Mutating a nanobody against a TACK-group DNA-binding protein

Target, a DNA-binding protein from the TACK group of archaea (possibly a single domain of it): MDSDLQMSGYEPAKQSKEDEERRLLRLQILKIYLTSEARQRLNNVRMVRPELADFVENQIIQLASTGKLKRQITDEEVKEILSNIAEKERREFKIRRI

Starting binder, a 124-residue nanobody: QVQLQESGGGLVQAGGSLRLSCATSTHLSGPDLMAWFRQAPGKEREFVAVLDLIFRIADYANSVKNRFTISRDNAKNTVYLQMNSLKPEDTAVYYCAASDDDRLTDDEKVFDNWGQGTQVTVSS

Structure prediction before any mutation:
């Protein structure tokens, strides 16, 4: 029970180092495939809806890893993606699912 | 339930062009993925093209790459397949398919909503 919750109770330095490496790699990929303005927009989204920002970023990373992105995603394109998600959410009436 | 209606099939000479349409028959919002598959007589149904409607990213079978384009009209909730430089080998029944899966895929098992198909015949 508490041993799984004691992040500092066992090899926390190894887990923290692996988590930091994953975070840095994620940031590096996002810098490659998003313009700085696009990243700023997603950071602003994260302050209000972190799960939405995670979803968009995860999908971008997946598309990049499969070679489906040919260029950087712009701020306008992120606005369009967010608008498409919002429209789908409105039609499905999934307020709590967001 | 989302209902899919294909249109735009027909007879065309080799080298010609056709545009297929796939529309939702109701005013419900569309799925996350829309795709085209085709089945020629005596052959297995095969992937043609897929479009992620959220991220607007497309993928194509190698056999149609650079000749076919999948696109969407946001205003009409309609997905198109523009087919250029048609060959007799493109003769098939073309099916529109839809999925709520959030991963771009060519796997027909992921698509759980299918239209009735439209015939495309390319004469030599």
């Amino acid at each position: 029970m508490d041993s799984d919750l004691q992040m500092s109770g066992y090899e926390p330095a190894k887990q923290s180092k692996e988590d930091e490496e994953r975070r840095l790699l994620r940031l590096q990929i996002l810098k490659i495939y998003l313009t700085s303005e696009a990243r700023q927009r997603l950071n602003n989204v994260r302050m209000v809806r972190p799960e939405l920002a995670d979803f968009v970023e995860n999908q971008i990373i997946q598309l990049a890893s499969t070679g489906k992105l040919k260029r950087q995603i712009t701020d306008e394109e992120v606005k369009e993606i967010l608008s498409n998600i919002a429209e789908k959410e409105r039609r499905e009436f999934k307020i709590r699912r967001i | 339930q989302v209902q899919l209606q294909e249109s735009g099939g027909g007879l065309v000479q080799a080298g010609g062009s056709l545009r297929l349409s796939c529309a939702t028959s109701t005013h419900l919002s569309g799925p996350d993925l829309m795709a085209w598959f085709r089945q020629a007589p005596g052959k297995e149904r095969e992937f043609v093209a897929v479009l992620d409607l959220i991220f607007r990213i497309a993928d194509y079978a190698n056999s149609v790459k650079n000749r076919f384009t999948i696109s969407r009209d946001n205003a009409k909730n309609t997905v198109y397949l523009q087919m250029n430089s048609l060959k007799p080998e493109d003769t098939a029944v073309y099916y529109c398919a839809a999925s709520d899966d959030d991963r771009l895929t060519d796997d027909e098992k992921v698509f759980d909503n299918w239209g009735q198909g439209t015939q495309v015949t390319v004469s030599s």

The site was mostly helical. Target F55, V56, L63, I81 and I85, together with loop residue L69, offered hydrophobic surface, while Q59, Q62, K68, E80, N84, K88 and R91 supplied polar and charged groups. The starting nanobody reached these with all three CDR loops. Residues are numbered sequentially along each chain, not by an antibody scheme, and both chains have an F55. All structures and binding outcomes here were computed, and none was measured.

Mutant 1. F55L and R56K, made together in CDR2 of the starting design, were strongly disfavored by the calculation. Binder F55 had lain against target F55, V56, Q59, L63 and I81, and binder R56 had formed a salt bridge with target E80. The mutant had no reliable pose. Lysine keeps the charge, whereas leucine gives up the broad aromatic ring, so position 55 was the likelier cause, though this pair could not establish that.

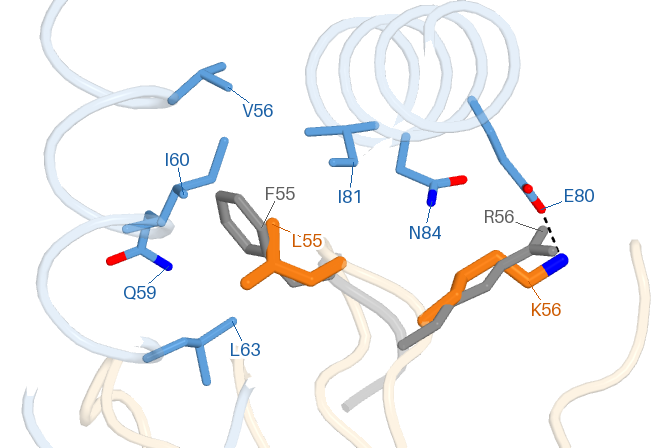
F55L and R56K near target V56, Q59, L63, E80 and I81, with old side chains in gray, new ones in orange and target residues in blue. Dashes in these pictures mark polar contacts in a single prediction; only those that persist from model to model count as bonds in the text.

Mutant 2. The calculation heavily disfavored I54A, also in CDR2. The isoleucine had rested against target N84 and I85, with its backbone hydrogen-bonded to N84. With alanine, the complex could not be modelled convincingly. Alanine has the same backbone groups, which suggests that the missing hydrophobic bulk was the problem.

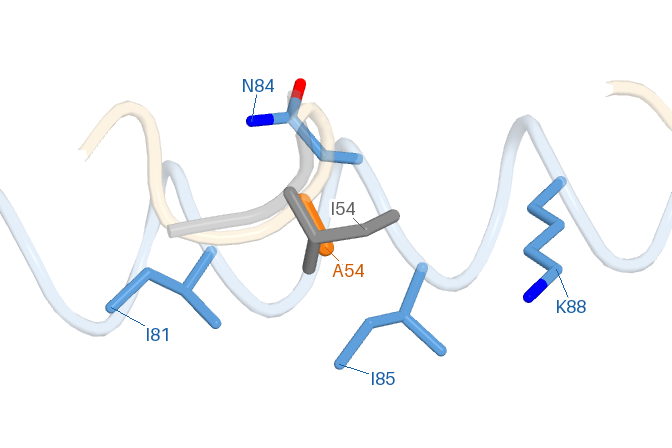
I54A beside target I81, N84, I85 and K88.

Mutant 3. I57V in CDR2 made essentially no difference to the calculation, and the starting design was retained. Isoleucine had contacted target L63 and L69, while valine contacted L63 and K68. Valine is one carbon smaller but still branched and nonpolar, which apparently sufficed beside L63.

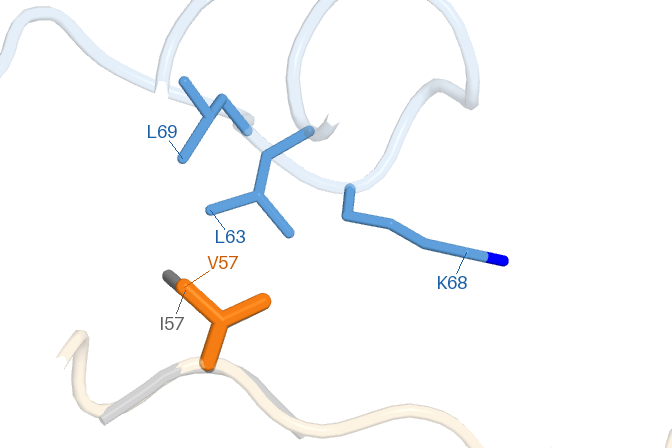
I57V with target L63, K68 and L69.

Mutant 4. I54Q was disfavored by a wide margin. No trustworthy pose replaced the one in which isoleucine met target N84 and I85. Glutamine restores the bulk that alanine lacked, but it is flexible and ends in a polar amide. Size alone therefore seemed insufficient next to the hydrophobic I85.

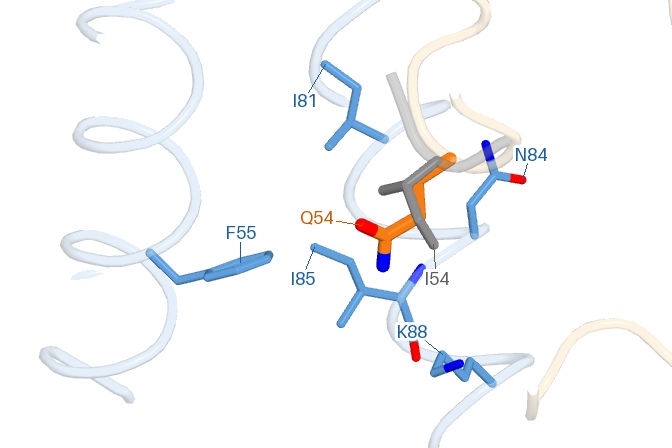
I54Q, laid onto the earlier design's pose, near target F55, I81, N84, I85 and K88.

Mutant 5. With F55V, the calculation strongly disfavored the design. It found no dependable binding arrangement once the ring was gone. Valine is hydrophobic but short, and probably could not span the patch running from target F55 and V56 to L63 and I81.

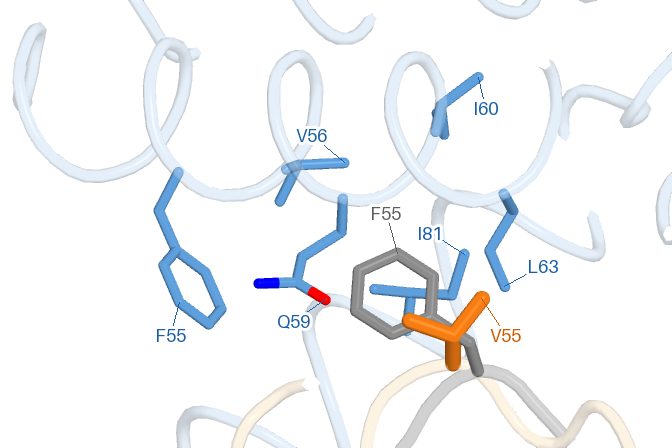
F55V facing target F55, V56, Q59, I60, L63 and I81.

Mutant 6. S29Y in CDR1, combined with I54S, was also heavily disfavored. Binder S29 had touched target R91, and I54 had sat against N84 and I85, but the mutant's placement was too uncertain to read contacts from. A small polar serine at 54 could plausibly account for this, given the alanine and glutamine results. The tyrosine's own effect remained unknown.

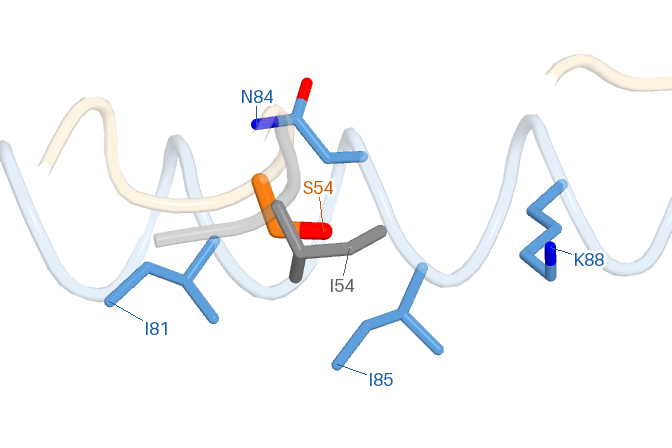
I54S, laid onto the earlier design's pose, near target I81, N84, I85 and K88.

Mutant 7. The calculation came out strongly against I57H. Isoleucine's packing on target L63 and L69 gave way to a complex with no well-defined pose. Histidine's flat, polar ring was presumably a poor match for leucines that had accepted either isoleucine or valine.

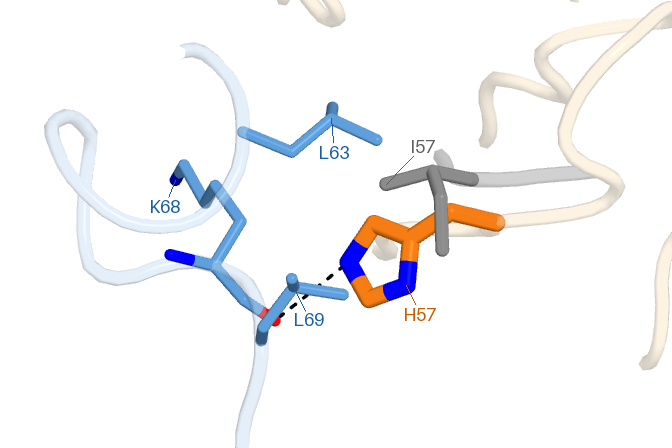
I57H next to target L63, K68 and L69.

Mutant 8. D32N in CDR1 was favored by the calculation and became the best design so far. Aspartate had packed against target K88 and formed a salt bridge with it, whereas asparagine only grazed the lysine. The contacts did not explain the gain. Exposed salt bridges often contribute little, because both charges must shed water to pair, and this one was evidently dispensable in the model.

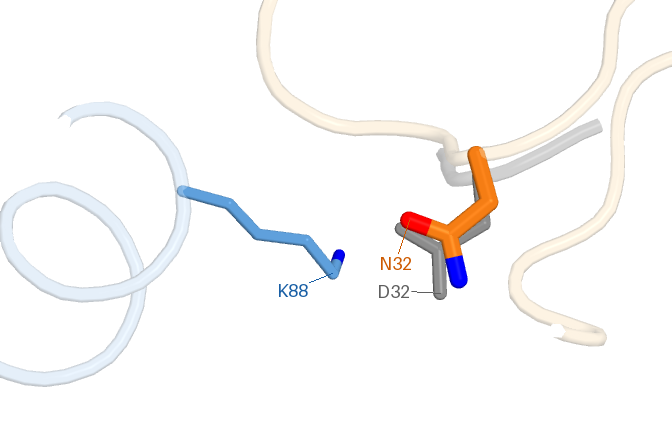
D32N alongside target K88.

Mutant 9. R56K with I57T, added to the D32N design, was disfavored. In that background binder R56 touched target E80 without a salt bridge, and lysine formed one. Threonine at 57 kept the contact with target L63 but lost L69. Binder D59 also stopped packing against target K68, as did binder L104 against target L63. Threonine resembles valine with a hydroxyl in place of a methyl, so added polarity may have unsettled this hydrophobic corner, but the two mutations were not separated.

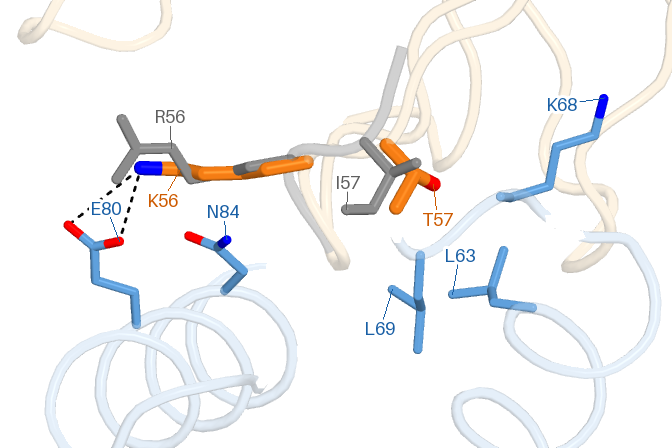
I57T and R56K with target L63, K68, L69, E80 and N84.

Mutant 10. The calculation was indifferent to R103T in CDR3, so it was not carried forward. Arginine had lain against target Q62, and threonine hydrogen-bonded to it instead. The two interactions seemed roughly interchangeable, with no evident need for a long, charged side chain.

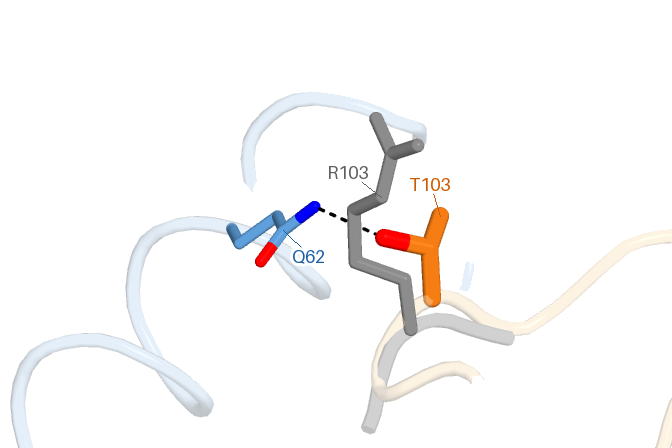
R103T beside target Q62.

Mutant 11. F55L, this time alone on the D32N design, was strongly disfavored. The ring's contacts with target F55, V56, Q59, L63 and I81 again gave way to an unreliable pose. This showed that the leucine could have accounted for mutant 1 without the lysine. Even a fairly large aliphatic residue apparently could not replace the flat face of phenylalanine.

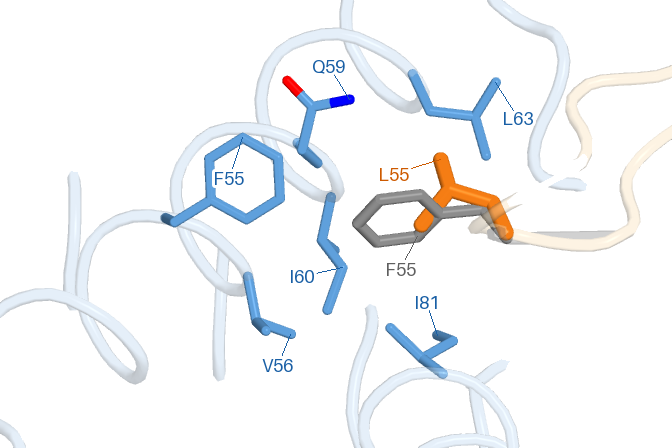
F55L against target F55, V56, Q59, I60, L63 and I81.

Mutant 12. N32L was disfavored relative to the best design so far. Leucine packed against target K88, which asparagine had hardly reached. Both residues that engaged K88 more closely, aspartate and leucine, had thus fared worse than asparagine. A neutral polar group may suit this spot, though the contacts gave no clear reason.

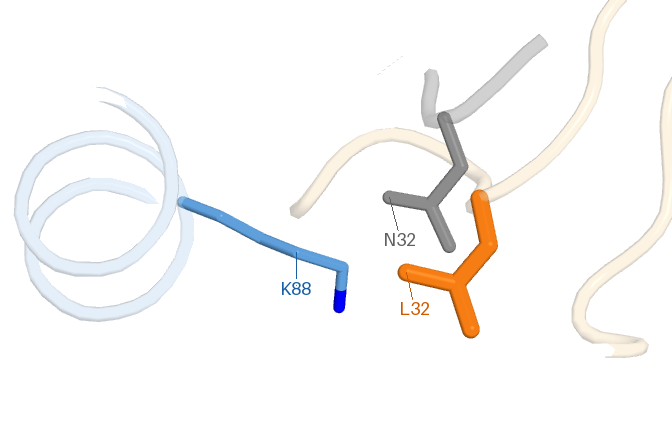
N32L near target K88.

Mutant 13. The calculation disfavored L53F in CDR2. The backbone of binder L53 had hydrogen-bonded to target N84, but phenylalanine lost that bond and made only marginal contact. The larger ring may have shifted the loop enough to spoil the backbone geometry.

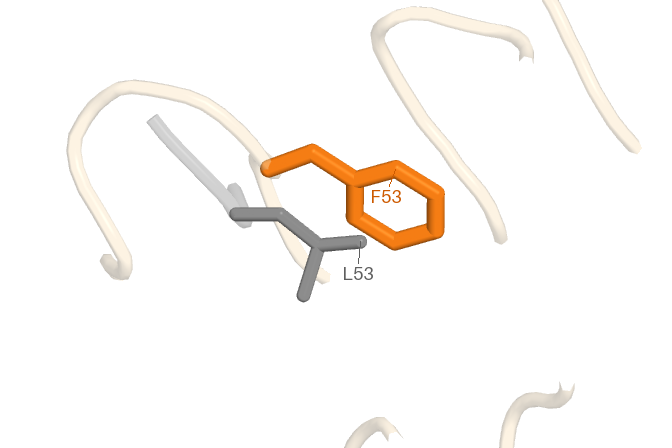
L53F, with no target residue close enough to be drawn.

Mutant 14. G30L in CDR1 was favored, and it joined D32N in the best design so far. Glycine had offered only a backbone hydrogen bond to target K88. Leucine preserved that bond and added packing against E87, K88 and R91. These charged residues have nonpolar methylene stems, which likely gave the leucine a surface to lie on.

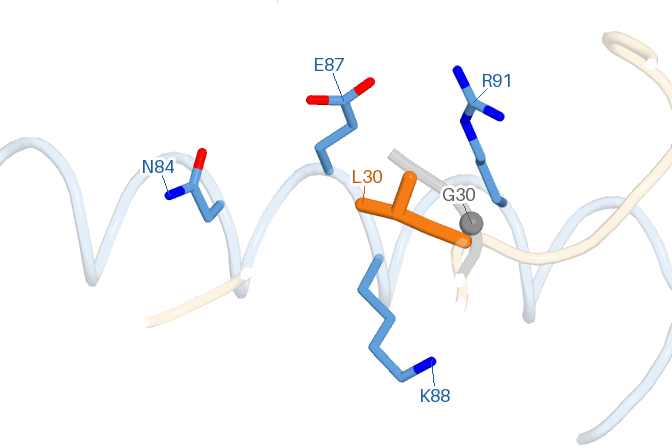
G30L with target N84, E87, K88 and R91.

Mutant 15. L28D in CDR1 plus R56V in CDR2 was favored by the calculation, and both were carried forward. Position 28 only brushed target R91 and I95, before and after. Binder R56, which in this background again had its salt bridge with target E80, gave way to a valine that simply packed against E80. Framework residue K76 of the binder gained a hydrogen bond to target S83. Neither mutation could be credited individually, but the design evidently did not need a charge pair with E80.

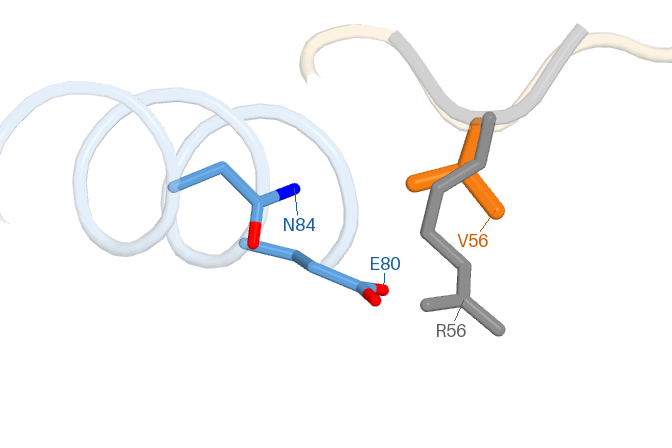
R56V near target E80 and N84.

Mutant 16. P31T in CDR1 together with F55P was heavily disfavored. Binder P31 had made only glancing contact with target K88, whereas binder F55 had covered target F55, V56, Q59, I60, L63 and I81. No credible pose remained. Proline lacks the aromatic face and constrains the backbone, so the earlier results at 55 made it the probable cause, although P31T was not tested alone.

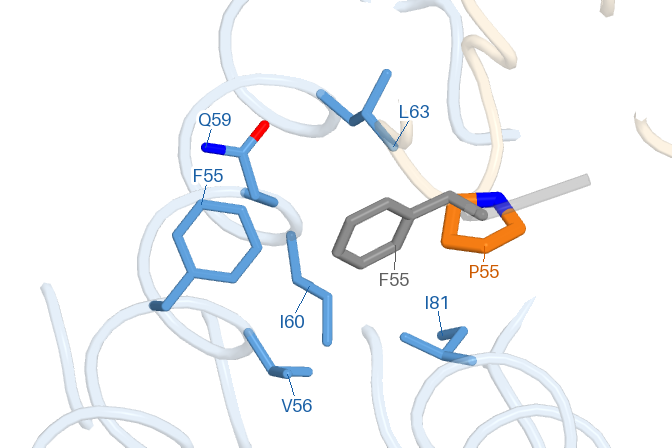
F55P facing target F55, V56, Q59, I60, L63 and I81.

Mutant 17. Next came L30W, which the calculation disfavored. Leucine at this stage packed against target E87 and K88. Tryptophan kept those contacts and the backbone bond to K88, and also reached R91, while binder D59 gained packing against target K68. However, binder K76 lost its hydrogen bond to target S83 and its contact with E87. The bulky indole may have nudged the framework away from the helix, costing more than it added.

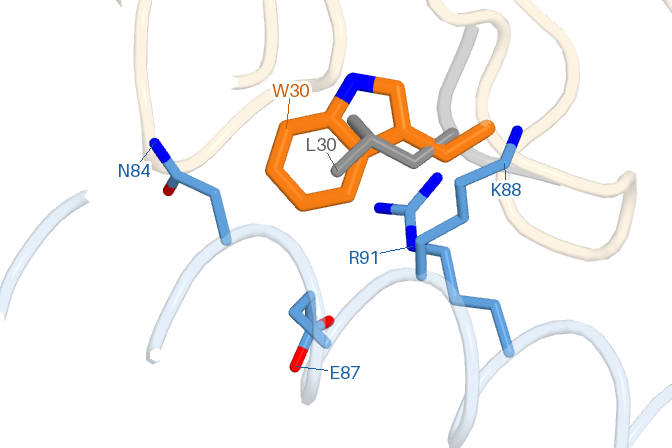
L30W with target N84, E87, K88 and R91.

Mutant 18. D102L in CDR3 was neither favored nor disfavored, and was not kept. The backbone hydrogen bond to target Q59 survived, and leucine added packing against target F55. That extra contact brought no predicted benefit, suggesting that this position contributed mainly through its backbone.

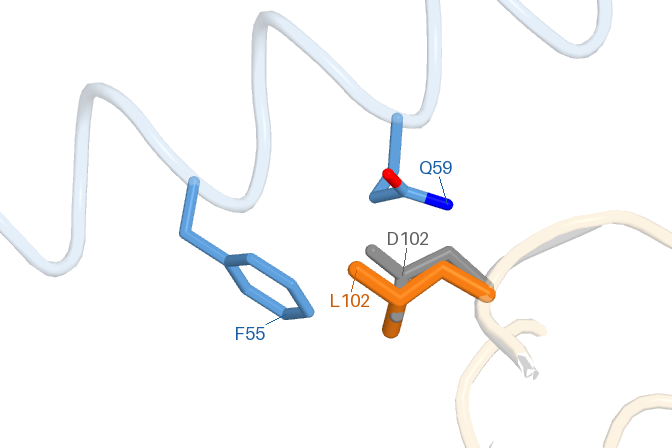
D102L beside target F55 and Q59.

The best design overall was mutant 15, carrying L28D, G30L, D32N and R56V. The calculation strongly favored it over the start, and its interface was predicted with confidence.

Final sequence: QVQLQESGGGLVQAGGSLRLSCATSTHDSLPNLMAWFRQAPGKEREFVAVLDLIFVIADYANSVKNRFTISRDNAKNTVYLQMNSLKPEDTAVYYCAASDDDRLTDDEKVFDNWGQGTQVTVSS

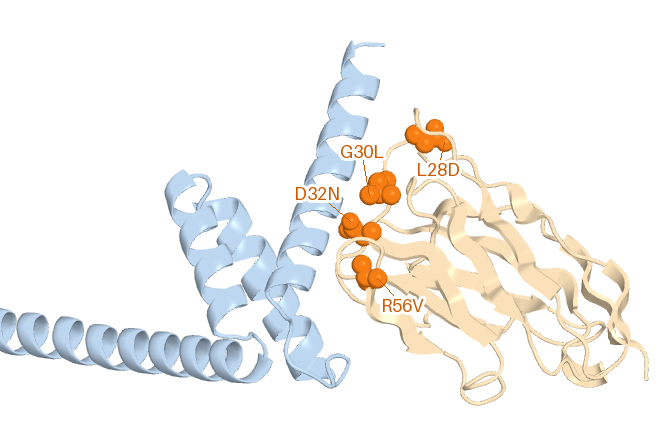
The whole final complex, with the target in pale blue, the binder in pale orange and the side chains that differ from the start as orange spheres.

For this target, the predictions favored a hydrophobic CDR2 anchor above all. That meant phenylalanine at binder 55 on the patch around target V56, L63 and I81, isoleucine at 54 against N84 and I85, and isoleucine or valine at 57 near L63. They also favored keeping leucine at 53, with its backbone bond to target N84. In CDR1, leucine at 30 against target E87 and K88 did better than glycine or tryptophan, and asparagine was preferred at 32. Positions 102 and 103 each tolerated a very different side chain.

The final model had further support that no mutation tested directly. Binder D59 and D100 formed salt bridges with target K68 and K88 respectively, and binder L104 packed against L63 and K68. Framework residues R72, A75, K76 and N77 hydrogen-bonded along the target helix carrying S83, N84 and R91.

The predictions argued against smaller or polar residues at 54, losing the ring at 55, histidine at 57, and large aromatics at 30 or 53. They also gave no reason to insist on salt bridges from 32 or 56, since the most favored design had neither.